Student: The target is a DUF1805 domain-containing protein, with this sequence: MAQVEVEINGKKEQGFEIPLPTAPLVGVYSSNGFVMCGYLNLSAAEKLGVSAAMVKGVKTVDDLLKASIQGMTKKAEEKGVKIGMTGKEALSLLS

The starting minibinder is: SREEARRLYRKYVEFLEEVFKKNGSPTYIKLAKAALANAIIEEYEEAGDEELVEEFEEELEEILQ

Here is the predicted structure of the unmutated complex.
């Protein structure tokens, strides 16, 4: 397991990589949003009022930054997150 | 074993708490813990361990309340 620091819009944000048998748990958060792998429960994120988005098929934080957004909460969409943008682009909007 | 699954979950929860310490909100760590619990549920459903699956489904409900 690893904590990984990434720079988004000149800010240092925190990411994580947790090894699991089938696929690793991977995510990056900022003060205004959260992007995570396909284990993210988007329905729960919506109910909790979180600006959150999901990517699929990622093994590292670097993969997440390059991966395509496949889903997001309404609050993330209101900040400009869209299906098909990269995780890095989404995190820039959520920074 | 079941005890090892519980220990691994607790270890990863402690790690996530450290990750979110800086600027994380309580809702972010809830979502990360719920994702971890869901991953464990999927693994043990495939293995057919119904008792462990039920245990982590209860944990998932507690996390998200």
């Amino acid at each position: 397991m690893a904590q990984v620091e990434v720079e988004i819009n000149g800010k240092k944000e925190q990411g994580f990589e947790i090894p699991l048998p089938t696929a690793p748990l991977v995510g990056v958060y900022s003060s205004n949003g959260f992007v995570m792998c396909g284990y993210l429960n988007l329905s729960a994120a919506e109910k909790l009022g979180v600006s959150a988005a999901m990517v699929k098929g990622v093994k590292t934080v670097d993969d997440l930054l390059k991966a395509s957004i496949q889903g997001m909460t309404k609050k993330a969409e209101e900040k400009g997150v869209k299906i098909g943008m990269t995780g890095k682009e989404a995190l820039s909007l959520l920074s | 074993s079941r005890e090892e699954a519980r220990r691994l979950y607790r270890k990863y929860v402690e790690f996530l708490e450290e990750v979110f310490k800086k600027n994380g909100s309580p809702t972010y760590i809830k979502l990360a813990k719920a994702a971890l619990a869901n991953a464990i549920i999927e693994e043990y459903e495939e293995a057919g361990d119904e008792e462990l699956v039920e245990e982590f489904e209860e944990e998932l409900e507690e996390i998200l309340q």

Tutor: Every structure and change in binding discussed here is a prediction, not a measurement.

Student: What does F20V/K22M/L36M do?

Tutor: It is predicted to weaken binding greatly. F20, in the binder's first helix, lies against the target's aromatic F16, Y29 and F34, and the smaller valine loses them all. M36, in the second helix, adds target I18 and L25 to its L20 contact, while loop residue M22 stays clear. The lost ring is a plausible cause, though it is not isolated.

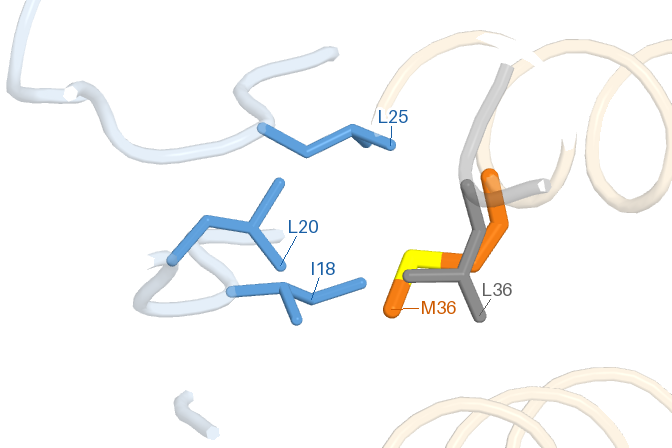
L36M beside target I18, L20 and L25, with the old side chain gray, the new one orange and target residues blue. Dashes in these pictures mark polar contacts in a single prediction; the text goes by what most predictions agree on, which may be fewer bonds.

Student: And V19S/K22I, again on the starting design?

Tutor: The calculation disfavors it. In the first helix, serine keeps the backbone hydrogen bond to target Y29 and bonds to target Q3, but gives up valine's contact with target F16. I22 only grazes Q3. A polar bond seems a poor substitute for nonpolar packing here.

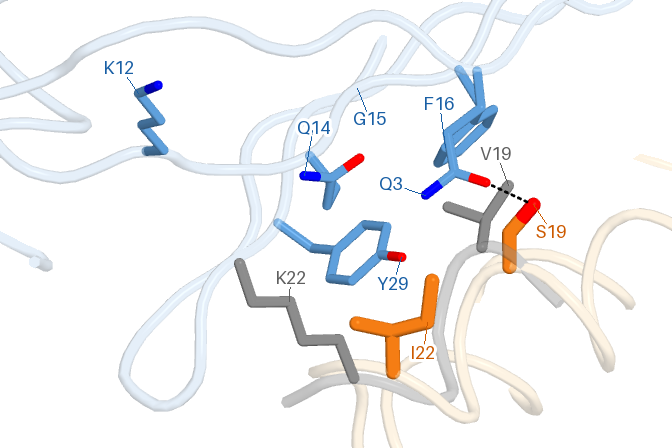
V19S/K22I with target Q3, Q14, F16 and Y29.

Student: How does F20L/K22P/E42K fare?

Tutor: It is predicted to diminish binding. Leucine reaches target F16 and Y29 but misses F34. Proline makes no lasting contact, and K42 meets target Y39 as glutamate does. The binder's Y28 also trades its hydrogen bonds with the target backbone at S30 and G33 for S51, so the cost may be shared.

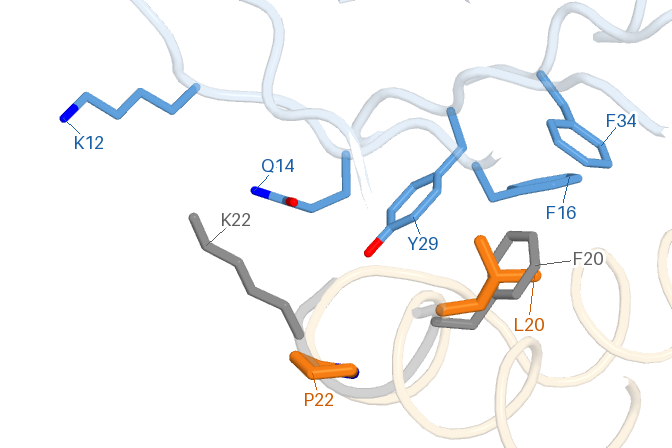
F20L/K22P with target Q14, F16, Y29 and F34.

Student: What about L16F/A39S?

Tutor: This candidate is strongly disfavored by the calculation. Both positions keep their target partners: F16 and I18 for position 16, Y39 for position 39. However, the binder's V19 and F20 lose target F16, suggesting that the bulkier ring crowds its first-helix neighbors.

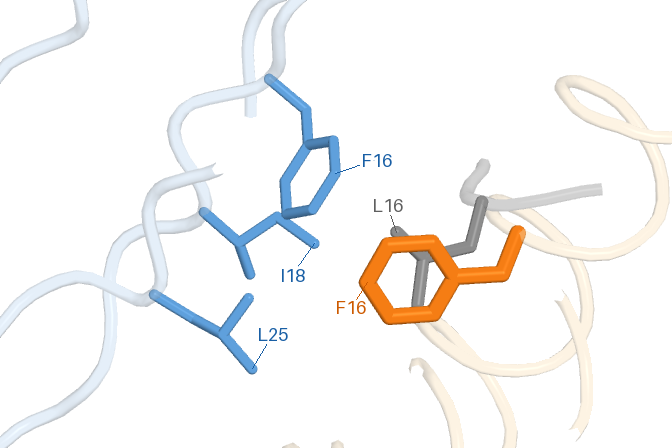
L16F with target F16, I18 and L25.

Student: What comes of F20L/Y28H?

Tutor: Predicted binding weakens. Leucine again misses target F34. In the second helix, histidine still touches target G33 and F34, but lacks tyrosine's hydrogen bonds to the target backbone and its contacts with Y29 and V50. Either mutation could be responsible.

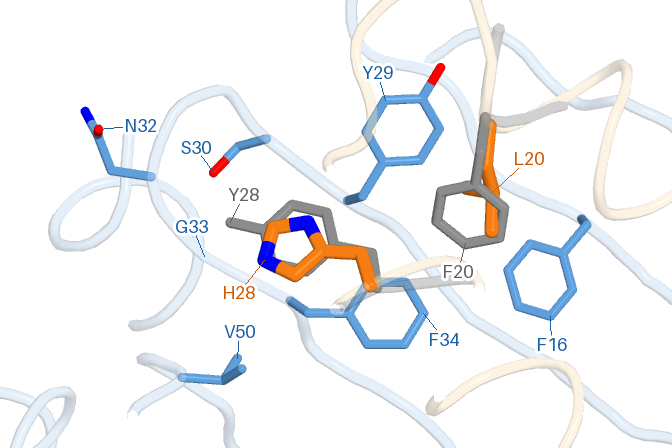
F20L/Y28H with target F16, Y29, S30, G33 and F34.

Student: And K21S/L31E?

Tutor: It is predicted to diminish binding sharply. L31, in the second helix, nestles among target F34, A44, A45, L48 and V50. Glutamate bonds to the A45 backbone and reaches target L40, but loses A44, L48 and V50. Position 21 stays off the interface, so a charge in this greasy patch is the likelier problem.

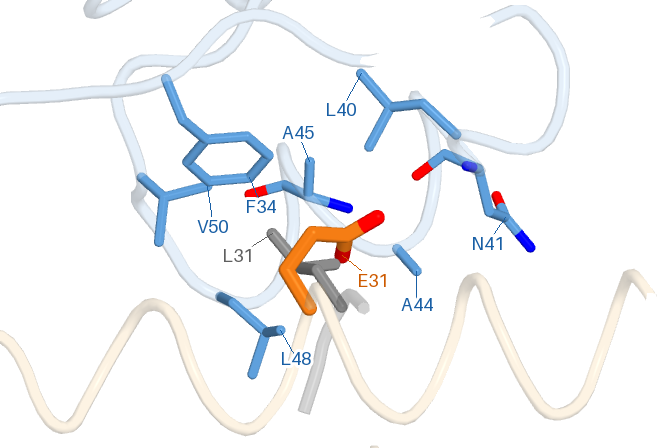
L31E with target F34, L40, A44, A45, L48 and V50.

Student: How about K22D/Y28N?

Tutor: The calculation disfavors it. Asparagine only skims the surface that tyrosine covers and appears too short to bond with the target backbone at S30 and G33. D22 loses lysine's faint contacts with target Q14 and Y29.

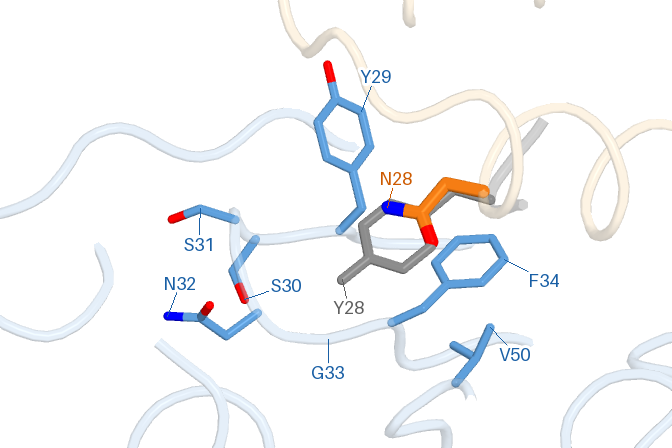
Y28N with target Y29, S30, G33, F34 and V50.

Student: What does Y28Q/E46Q do?

Tutor: It is predicted to boost binding greatly, and becomes the parent. Glutamine, one carbon longer than asparagine, keeps the bonds to target S30 and G33 and the contact with Y29, while shedding tyrosine's packing against F34 and V50. Q46, farther along the second helix, just brushes target T22. These contacts do not explain so large a gain, and neither mutation can be credited alone.

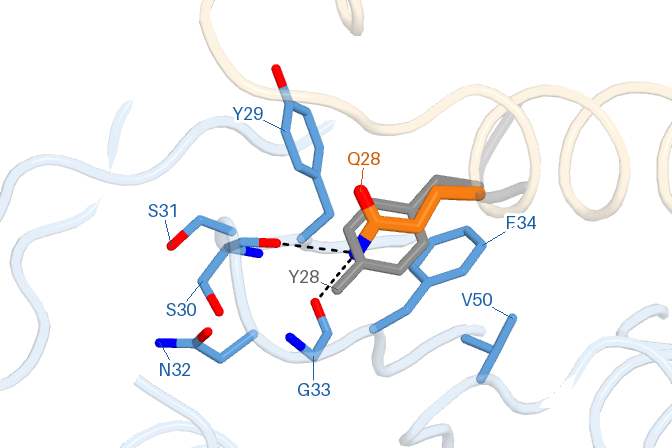
Y28Q with target Y29, S30, G33, F34 and V50.

Student: And N23S/E43Y on that parent?

Tutor: The calculation favors it, so both mutations carry forward. In the loop, serine gives up a backbone hydrogen bond to target Y29. In the second helix, tyrosine stays against target P21 but loses glutamate's bond to T22. Meanwhile, binder V19 gains packing with target Y29, and binder L36 with target L20. Better nonpolar packing may outweigh the lost bonds.

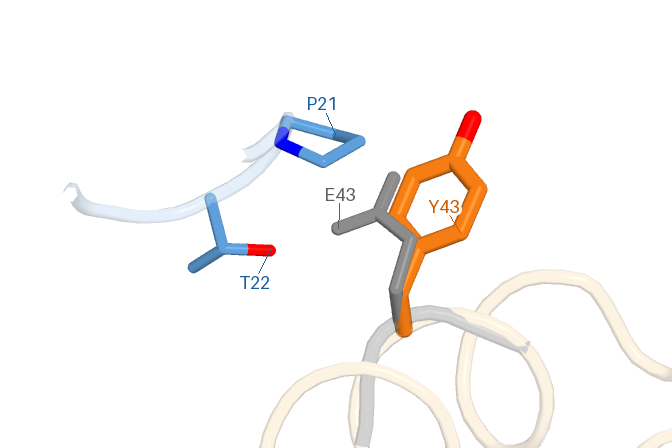
E43Y with target P21 and T22.

Student: How does Y12S/A35G/I40L fare?

Tutor: It is predicted to strengthen binding and is the new parent. In the first helix, serine keeps target I18 but loses M1, L20 and the bond to P19. G35 withdraws from target M36 and Y39, and binder L40 lightly meets target L20 and P21. Binder L8 now settles against those same residues, perhaps using room that tyrosine vacates, though no mutation is isolated.

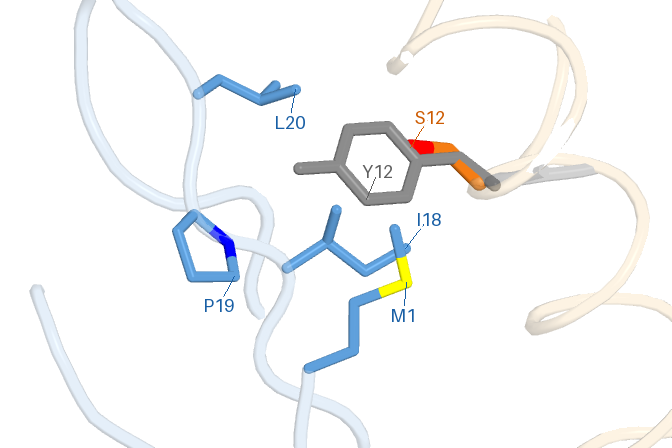
Y12S with target M1, I18, P19 and L20.

Student: What about F15D/S23T?

Tutor: Predicted binding diminishes. The first helix's F15 spans target M1, A2, Q3 and I18, whereas aspartate retains only M1. Threonine, like serine, hardly engages the target, so swapping a broad hydrophobic ring for a small charged group probably explains the loss.

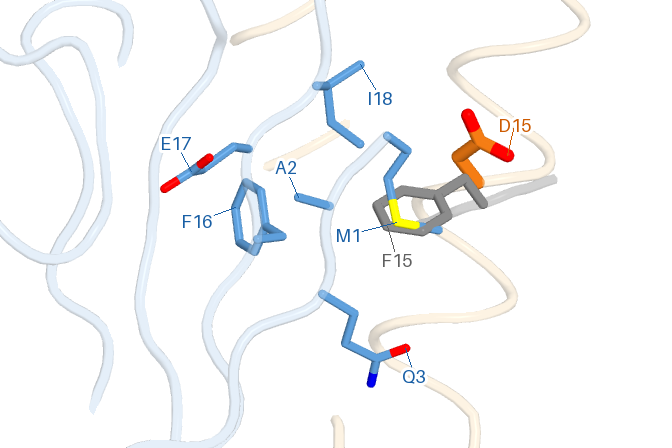
F15D with target M1, A2, Q3 and I18.

Student: And V19I/F20V/Q28M?

Tutor: The calculation strongly disfavors it. I19 loses the backbone bond to target Y29, and V20 loses target F16 and F34. Methionine lies along target Y29, G33 and F34 but cannot reproduce glutamine's hydrogen bonds. All these losses could contribute.

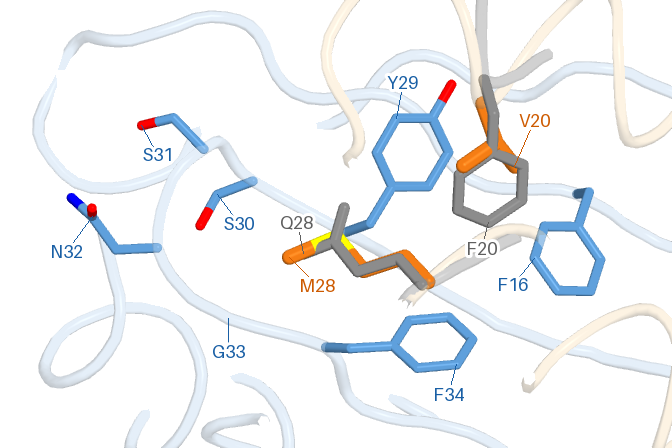
F20V/Q28M with target F16, Y29, S30, G33 and F34.

Student: What comes of K11M/F20H?

Tutor: It is predicted to weaken binding substantially. Position 11 only grazes target M1 either way. Histidine keeps target Y29 but loses F16 and F34, and binder V19 loses its bond to Y29. A smaller, more polar ring apparently cannot replace phenylalanine here.

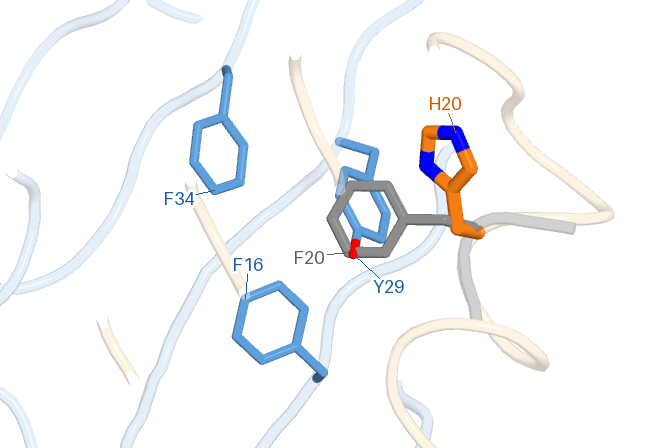
F20H with target F16, Y29 and F34.

Student: How about S23I/Q28H?

Tutor: This candidate is disfavored by the calculation. Isoleucine sits more firmly against target Y29, and histidine meets target G33, F34 and V50, but glutamine's bonds to the S30 and G33 backbone disappear. The added packing does not seem to repay them.

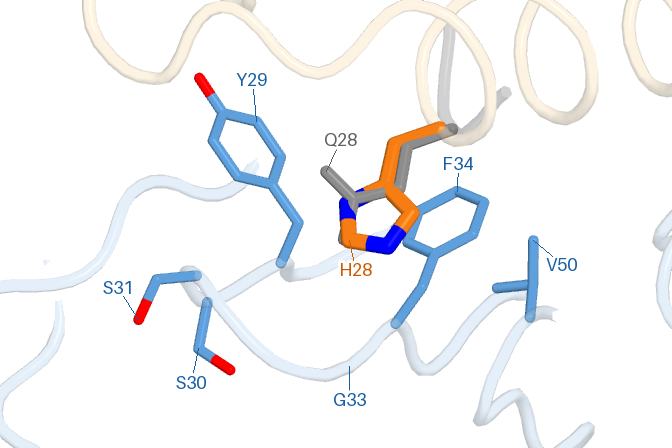
Q28H with target Y29, S30, G33, F34 and V50.

Student: What does L31N/N38Y do?

Tutor: Predicted binding diminishes steeply. The binder shifts, and asparagine lies by target Y29 and F34, abandoning L40, A44, A45, L48 and V50. Y38, also in the second helix, trades faint contacts with target Y39 and N41 for A44. As with glutamate, a polar residue at position 31 probably removes a hydrophobic anchor.

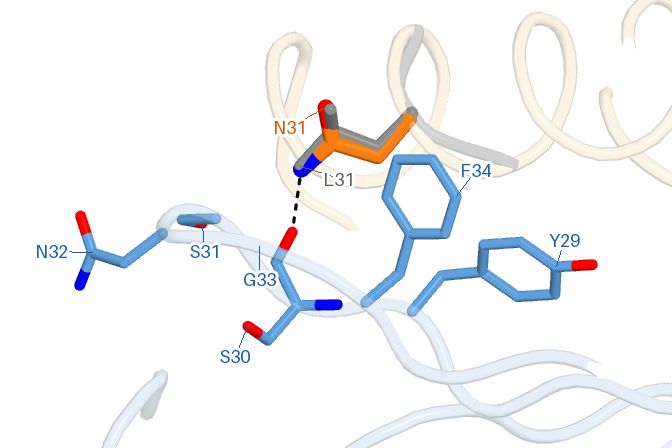
L31N, with the old binder laid onto the new pose, near target Y29, G33 and F34.

Student: And Q28K/G35M?

Tutor: It is predicted to weaken binding greatly. Lysine bonds to the target backbone at S30 and S31 instead of S30 and G33. Methionine presses against target M36, Y39 and L40, while binder E42 loses its hydrogen bond to Y39. The altered bonding, the new charge or the bulk at position 35 could be to blame.

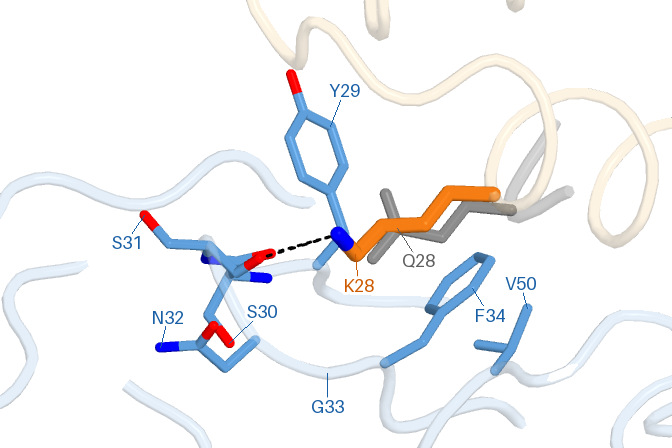
Q28K with target Y29, S30, S31, G33 and F34.

Student: Which design comes out best?

Tutor: The one carrying Y12S/N23S/Y28Q/A35G/I40L/E43Y/E46Q. Its interface is modelled with confidence, and the calculation strongly favors it over the start: SREEARRLYRKSVEFLEEVFKKSGSPTQIKLAKAGLANALIEYYEQAGDEELVEEFEEELEEILQ

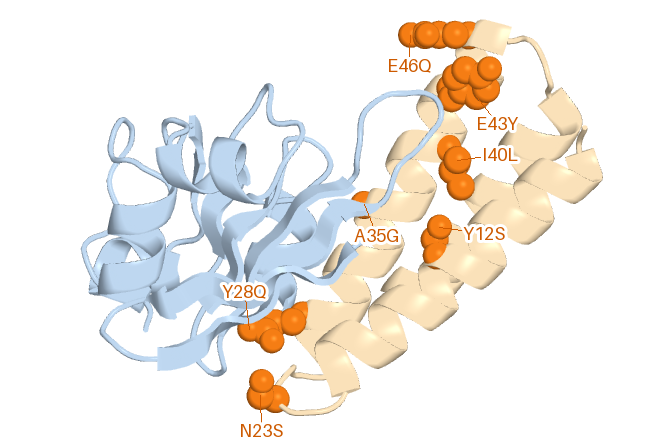
The final complex, with the target pale blue, the binder pale orange and side chains that differ from the start as orange spheres.

Student: So what does this target want from a binder?

Tutor: The predictions favor a hydrophobic face on the first helix: F15, L16 and V19 over the target's N-terminal residues, F16 and I18, and phenylalanine at 20 against target F16, Y29 and F34. On the second helix, they favor leucine at 31 in the patch around target A44, L48 and V50, and glutamine at 28 bonding to the target backbone at S30 and G33. Binder L8, L36 and Y43 cover the target's L20 to T22 loop, and small residues are accepted at binder positions 12, 23 and 35.

They disfavor smaller side chains at binder position 20, polar ones at 15, 19 or 31, extra bulk at 16 or 35, and replacements at 28 that lose either backbone bond. Because every candidate combines mutations, the recurring patterns at 20, 28 and 31 are the best supported.